Mutating a nanobody against the C-terminal domain of CapF

The nanobody covered a patch of strands and loops on the C-terminal domain of a bacterial CapF-type capsular polysaccharide assembling protein. This surface mixed hydrophobic side chains with charged ones and extended to the target's C-terminal tail. Nothing here was measured in an experiment: all structures and binding effects are computational predictions.

Target sequence: MKLTKIKCTQQDQRGSITDIIEQLEFNGATMIYSKAGSIRGNHYHKQSIQHIYVLEGKMISRSKKIDEEMVEVVVGKGDLISHDHYEAHMFEAIEDTTFLVLSAGLRTGRDYEKDTYRLKVPIAQYN

Starting nanobody: DVQLVESGGGLVQPGGSLRLSCAASESISGIRILAWYRQGPGEQRELVAVIELNGEGHYADSVKGRFTISRDNAKNMVYLLMSNLRPEDTAVYYCNRNSLDPWGQGTQVTVSS

The two are predicted to dock like this:
């Protein structure tokens, strides 16, 4: 996985502006709320790429690329996670967590569901 | 597979403190994430605290400010220091790498007057 800690772009007496993603093409945006302790994912995509921005909370992000070791890290508010093609991923919420998923690759939103390949063995169990 | 054995549970009064221990069968210096979970009577298991390899701890909202997770990589130990205990903290506590790995026997914590 690629982890980017997003920083405020501009700040003044009116508040702040934060640029999360620039010059990237995407065709789907999904807001997800995960209750503390819940698990999502354990799948990969062949054609789609995902960027996940954490709006609130904390979760354990786990990912595994083909022929690489599993990577795990705690992510929270202001963190951007990017997954490549064939990168298996899963999340375990530590707190109630809200995150935005930006998807690229397939033109129609329902086609990304067909591009979801679930693993039988949880990637969390890899050494 | 690493085996994790919980200990240090017991009966404690509300407002009291208790330190749980988790002994690992193998080195934990290569394990990036270790955690404590708990399961109360008739409840689903919940994540309580997480510790990263660098020693940074993260907590469920229900225990923030009262519980402290720590690790001693040299001794292959994970700890949970529980302070200001309340009756709702009564549970079997488990140490694990994640919620999908096999569970140990756990250690019972009972908070009662």
């Amino acid at each position: 996985m690629k982890l980017t800690k997003i920083k405020c772009t501009q700040q003044d007496q009116r508040g702040s502006i934060t640029d999360i993603i620039e010059q990237l093409e995407f065709n789907g945006a999904t807001m997800i709320y995960s209750k503390a302790g819940s698990i999502r994912g354990n799948h990969y995509h062949k054609q789609s790429i995902q960027h996940i921005y954490v709006l609130e909370g904390k979760m354990i992000s786990r990912s595994k690329k083909i022929d690489e070791e599993m990577v795990e890290v705690v992510v929270g508010k202001g963190d951007l996670i990017s997954h490549d093609h064939y990168e298996a991923h899963m999340f375990e919420a530590i707190e109630d967590t809200t995150f935005l998923v930006l998807s690229a690759g397939l033109r129609t939103g329902r086609d990304y569901e067909k591009d979801t390949y679930r693993l039988k063995v949880p990637i969390a169990q890899y050494n | 597979d690493v085996q994790l054995v919980e200990s240090g549970g017991g009966l404690v009064q509300p407002g009291g403190s208790l330190r749980l221990s988790c002994a690992a069968s193998e080195s934990i210096s290569g394990i990036r994430i270790l955690a404590w979970y708990r399961q109360g009577p008739g409840e689903q298991r919940e994540l309580v605290a997480v510790i990263e390899l660098n020693g940074e701890g993260h907590y469920a909202d229900s225990v923030k400010g009262r519980f402290t997770i720590s690790r001693d990589n040299a001794k292959n130990m994970v700890y949970l220091l529980m302070s200001n205990l309340r009756p709702e903290d009564t549970a079997v506590y488990y140490c694990n790498r994640n919620s999908l790995d096999p569970w140990g026997q756990g250690t019972q914590v009972t908070v009662s007057s």

Residues are numbered sequentially along each chain, without an antibody numbering scheme. At the start, the binder's Ile33, Leu47, Val50 and His58 covered a hydrophobic patch formed by target Ile60, Val74 and Ile94. Binder Tyr37 and Ser99 hydrogen-bonded to target Glu92, binder Lys64 formed a salt bridge with target Glu95, and CDR3 reached the tail.

Checked in silico, Tyr59Glu looked like a downgrade from the starting design. This CDR2 tyrosine only grazed target Ile94 and Glu95, and glutamate kept just the faint contact with Glu95. Binder Asp61 already lay near that acidic residue, so another negative charge may have added repulsion.

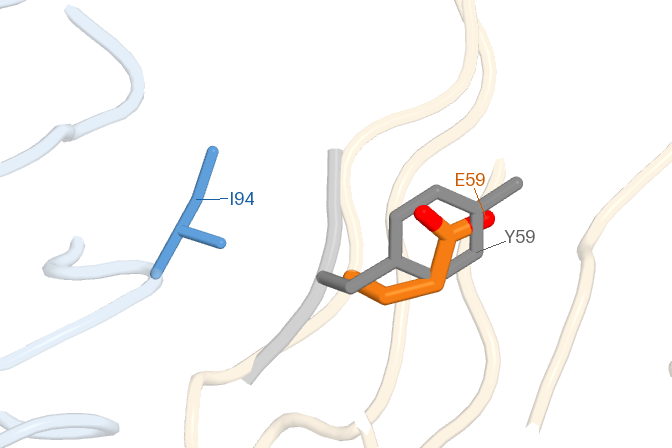
Tyr59Glu near target Ile94, with the old side chain in gray, the new one in orange and the target in blue. Throughout, dashed lines are the polar contacts of just the one model drawn; the discussion ignores those that don't recur across predictions.

The Tyr59Val mutant's affinity was estimated to be lower than that of the starting design. It could not be placed reliably on the target, so contacts offered no explanation. Since valine is uncharged, repulsion could not account for both losses; the tyrosine, which was kept, may have supported the binder's own structure.

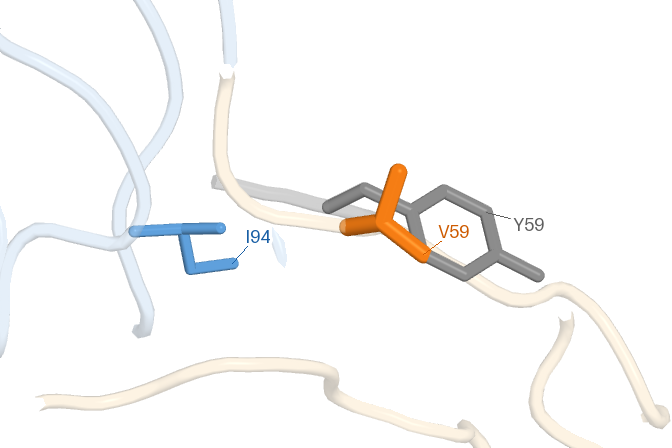
Tyr59Val near target Ile94.

Arg32Asn was predicted to be affinity-enhancing and was carried forward. Both side chains at this CDR1 position rested against target Glu72, so the contacts did not explain the gain. Arginine had formed no salt bridge there, a reminder that neighbouring opposite charges do not always pair.

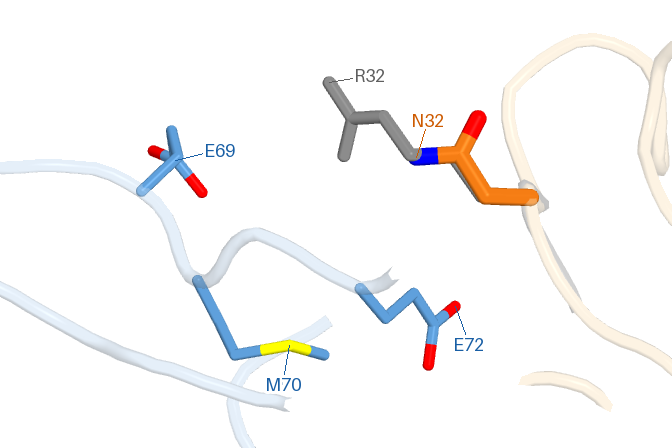
Arg32Asn with target Glu69, Met70 and Glu72.

In CDR3, Arg97Tyr lowered predicted binding relative to the best design so far. The arginine's backbone had hydrogen-bonded to target Arg62, whereas tyrosine found no lasting contact. Binder Leu100 also lost its contact with target Ile39 and its backbone hydrogen bond to target Gln125, suggesting that the loop had shifted.

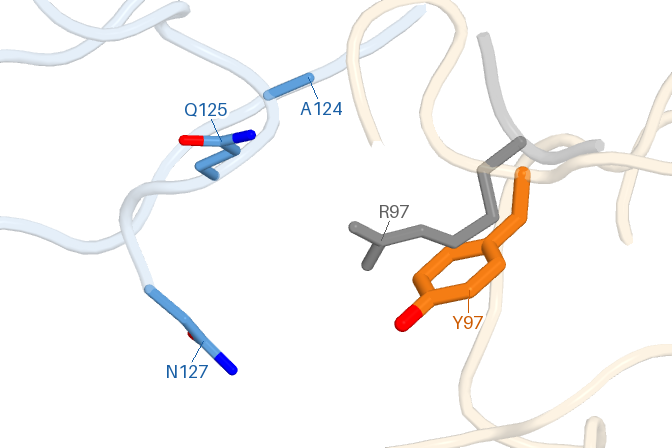
Arg97Tyr with target Ala124, Gln125 and Asn127.

Leu100Phe looked like a large upgrade in silico and joined Arg32Asn in the best design so far. Leucine at this CDR3 position had touched target Ile39 and Pro122. Phenylalanine kept both contacts and the backbone hydrogen bond to target Gln125, while also packing against target Met90, Ala124 and Gln125. The broader ring probably filled this mostly nonpolar site more completely. Elsewhere, binder Glu52 gained a hydrogen bond to the backbone of target Val74.

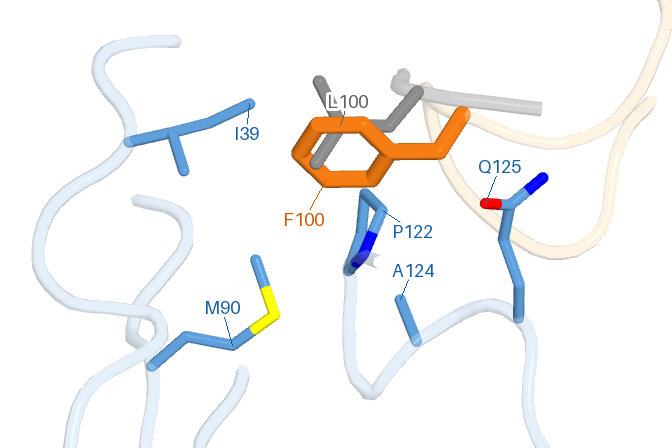
Leu100Phe with target Ile39, Met90, Pro122, Ala124 and Gln125.

The affinity of Asn32Lys was estimated to fall below that of the best design so far. Asparagine had sat against target Glu72, which lysine only brushed. Both long, positive side chains had now fared worse than asparagine, perhaps because an exposed charge attraction did not repay the cost of restraining a flexible chain.

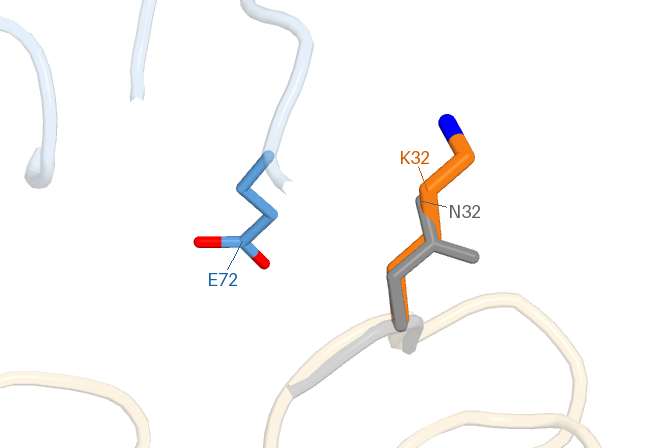
Asn32Lys beside target Glu72.

Mutant Arg97Phe was computed to be affinity-enhancing and was kept alongside Arg32Asn/Leu100Phe. Phenylalanine preserved the backbone hydrogen bond to target Arg62, gave up one that arginine had by then made to target Asn127, and packed against target Tyr126. The binder's N-terminus also engaged the tail: Asp1 touched target Asn127, while Val2 touched target Tyr126 and made a backbone hydrogen bond to Asn127. These gains apparently outweighed binder Phe100 losing its contacts with target Gln125. An aromatic ring alone did not explain the result, given the earlier loss with tyrosine. The hydroxyl may have mattered, or the background, since tyrosine was tried before Leu100Phe.

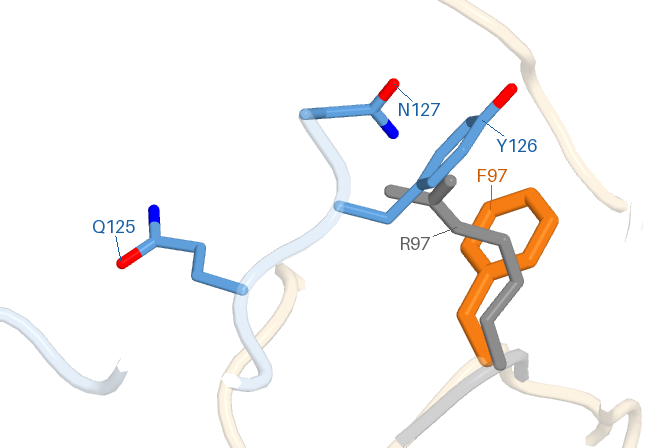
Arg97Phe with target Gln125, Tyr126 and Asn127.

On this background, Phe100Tyr sharply lowered predicted binding. The ring still met target Pro122 and Ala124 but lost Ile39 and Met90, and the binder's N-terminus came off the tail. A hydroxyl is costly to bury without a hydrogen-bond partner, which may be why tyrosine did not suit a site that accepted leucine and favored phenylalanine.

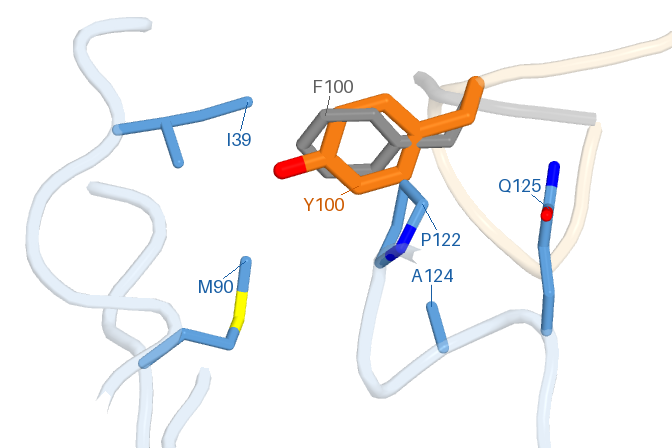
Phe100Tyr with target Ile39, Met90, Pro122, Ala124 and Gln125.

When modelled, Ile33Lys looked like a severe downgrade. This CDR1 isoleucine had lain against target Ile60 and Glu72, with a backbone hydrogen bond to the latter. The mutant's placement was uncertain, leaving its contacts unknown, but a charge was plausibly unwelcome against the hydrophobic patch.

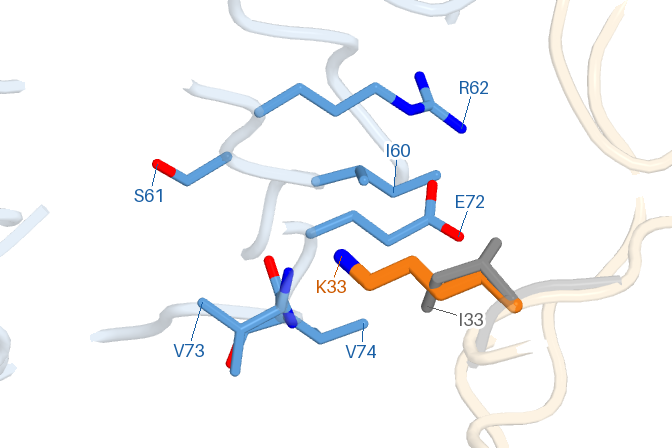
Ile33Lys, laid onto the earlier design's pose, with target Ile60, Arg62, Glu72 and Val74.

The Ser99His mutant's estimated affinity was far below that of the best design so far. By this stage, the CDR3 serine only skimmed target Ile39 and Glu92. Histidine packed against Ile39, but binder Asp1 lost its packing with target Asn127, as did binder Val2 and Ile31 with target Tyr126. The added bulk may have gained a local contact at the expense of the wider fit.

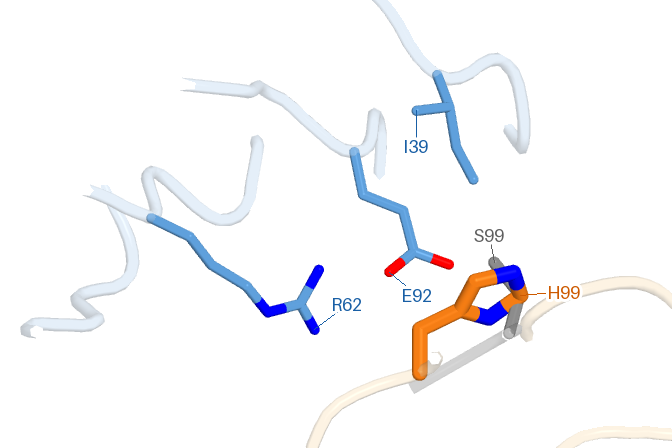
Ser99His with target Ile39, Arg62 and Glu92.

Asn98Asp was predicted to be strongly affinity-lowering. The CDR3 asparagine had nestled against target Ala124 and hydrogen-bonded to its backbone. Aspartate hardly reached that residue, and binder Asp1, Val2 and Ile31 each lost a tail contact. Aspartate has nearly the same shape but is charged and lacks the amide's hydrogen-bond donor, a likely cause of the loss.

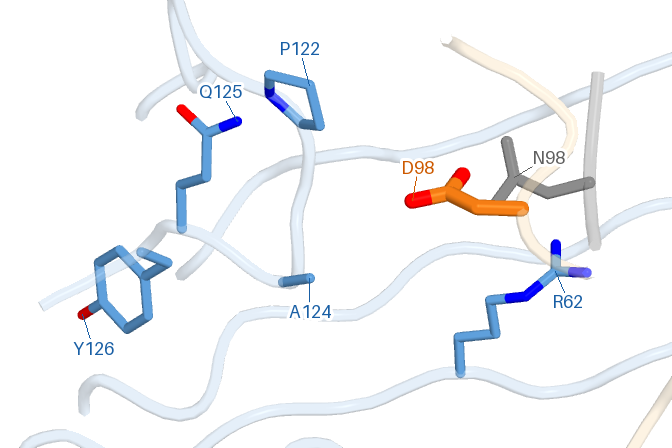
Asn98Asp with target Arg62, Pro122, Ala124, Gln125 and Tyr126.

At the same position, Asn98Phe greatly reduced computed binding. The ring found contacts with target Arg62, Met70, Met90 and Ile123, but the hydrogen bond to target Ala124 disappeared, along with the hold of the binder's N-terminus on the tail. Together, the two mutants suggested that this hydrogen bond helped position CDR3 in a way that extra packing could not replace.

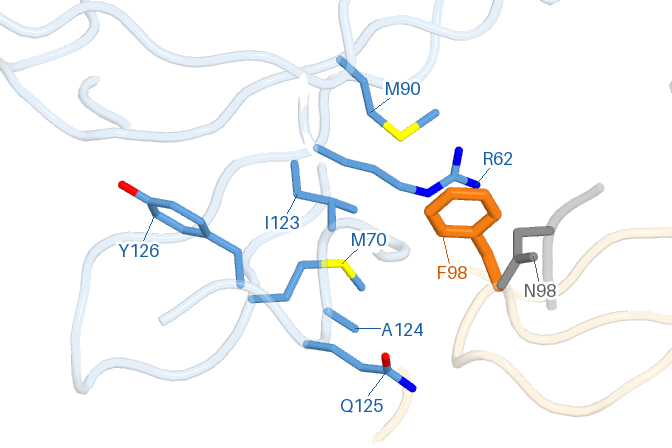
Asn98Phe with target Arg62, Met70, Met90, Ile123 and Ala124.

An in silico check of Phe97Ser pointed to a large downgrade. Serine made only glancing contact with target Arg62 and Glu72, losing the backbone hydrogen bond to Arg62 and the packing against target Tyr126. The binder's N-terminal contacts went too, supporting the idea that the phenyl ring helped organize this corner of the interface.

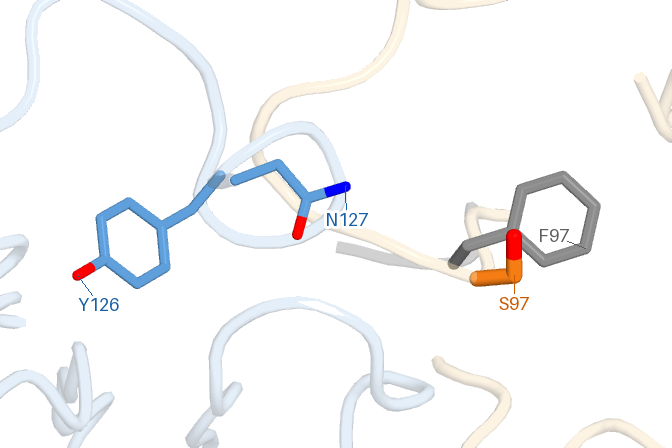
Phe97Ser with target Tyr126 and Asn127.

Affinity for the Glu52Gly mutant was estimated to be much lower than for the best design so far. The CDR2 glutamate had leaned on target Val74, and no dependable arrangement emerged for the mutant. Glycine removes the side chain and frees the backbone, so lost packing and a looser loop were both possible causes.

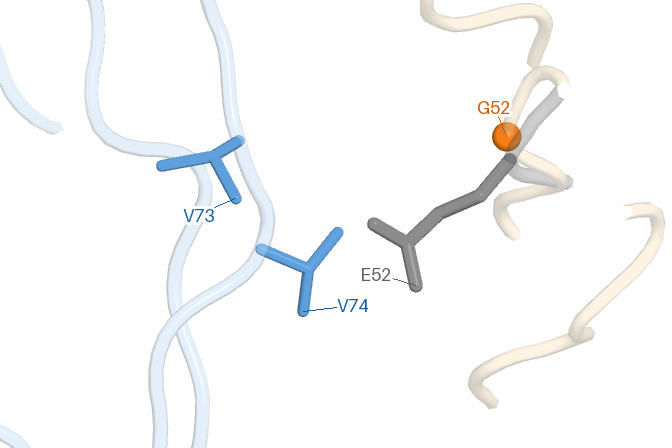
Glu52Gly with target Val73 and Val74.

Ser99Trp was classed by the predictions as strongly affinity-lowering. Where serine had made little contact, tryptophan pressed against target Ile39 and Met90, and binder Ile33 and Tyr37 gained packing with target Val73 and Glu92, respectively. Yet the binder's N-terminus again let go of the tail. As with histidine, a large ring here seemed to disturb the fit nearby.

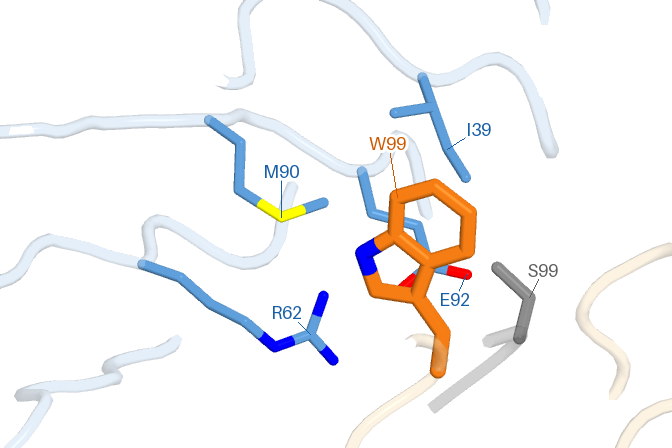
Ser99Trp with target Ile39, Arg62, Met90 and Glu92.

In CDR3, Asp101Gly lowered predicted binding. Aspartate had contacted target Gln125 and Tyr126 and hydrogen-bonded to the backbone of target Tyr126 and Asn127. Glycine kept only a light touch on Gln125, and the binder's N-terminal contacts were lost. The carboxylate had probably helped hold the tail in place.

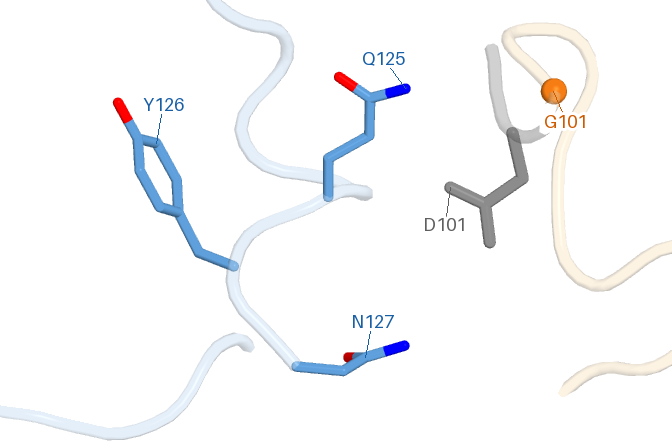
Asp101Gly with target Gln125, Tyr126 and Asn127.

The best design overall was Arg32Asn/Arg97Phe/Leu100Phe, which was predicted to bind far better than the starting nanobody and had a confidently modelled interface.

Final sequence: DVQLVESGGGLVQPGGSLRLSCAASESISGINILAWYRQGPGEQRELVAVIELNGEGHYADSVKGRFTISRDNAKNMVYLLMSNLRPEDTAVYYCNFNSFDPWGQGTQVTVSS

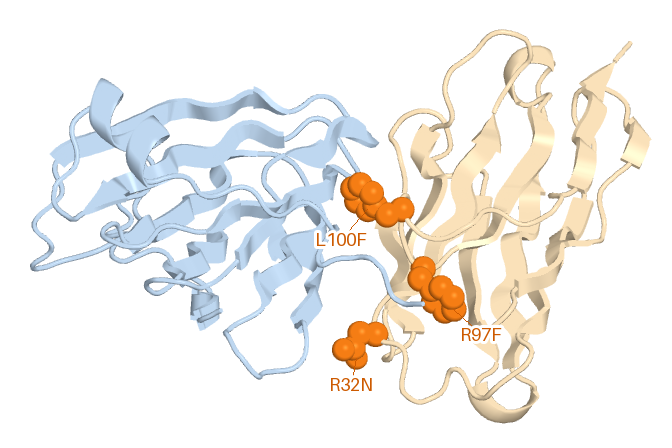
The final complex, with the target in pale blue, the binder in pale orange and the Arg32Asn/Arg97Phe/Leu100Phe side chains as orange spheres.

The predictions favored a binder that covered the target's hydrophobic patch while holding its C-terminal tail. In CDR3, that meant phenylalanine at 100 against target Ile39, Met90 and Pro122, phenylalanine at 97 against target Tyr126, a small serine at 99, and Asn98 and Asp101 to hydrogen-bond to the tail's backbone. Elsewhere in the binder, they favored neutral Asn32, hydrophobic Ile33, and keeping Glu52 and Tyr59. Binder Tyr37, Leu47, Val50, His58 and Lys64 also carried the interface but were not varied.

The predictions disfavored positive charge at binder positions 32 and 33, negative charge at 59 and 98, tyrosine at 100, large rings at 98 and 99, and cutting back the side chains at 52, 97 and 101. New local contacts were not enough when a mutation also loosened the binder's N-terminus from the target's tail.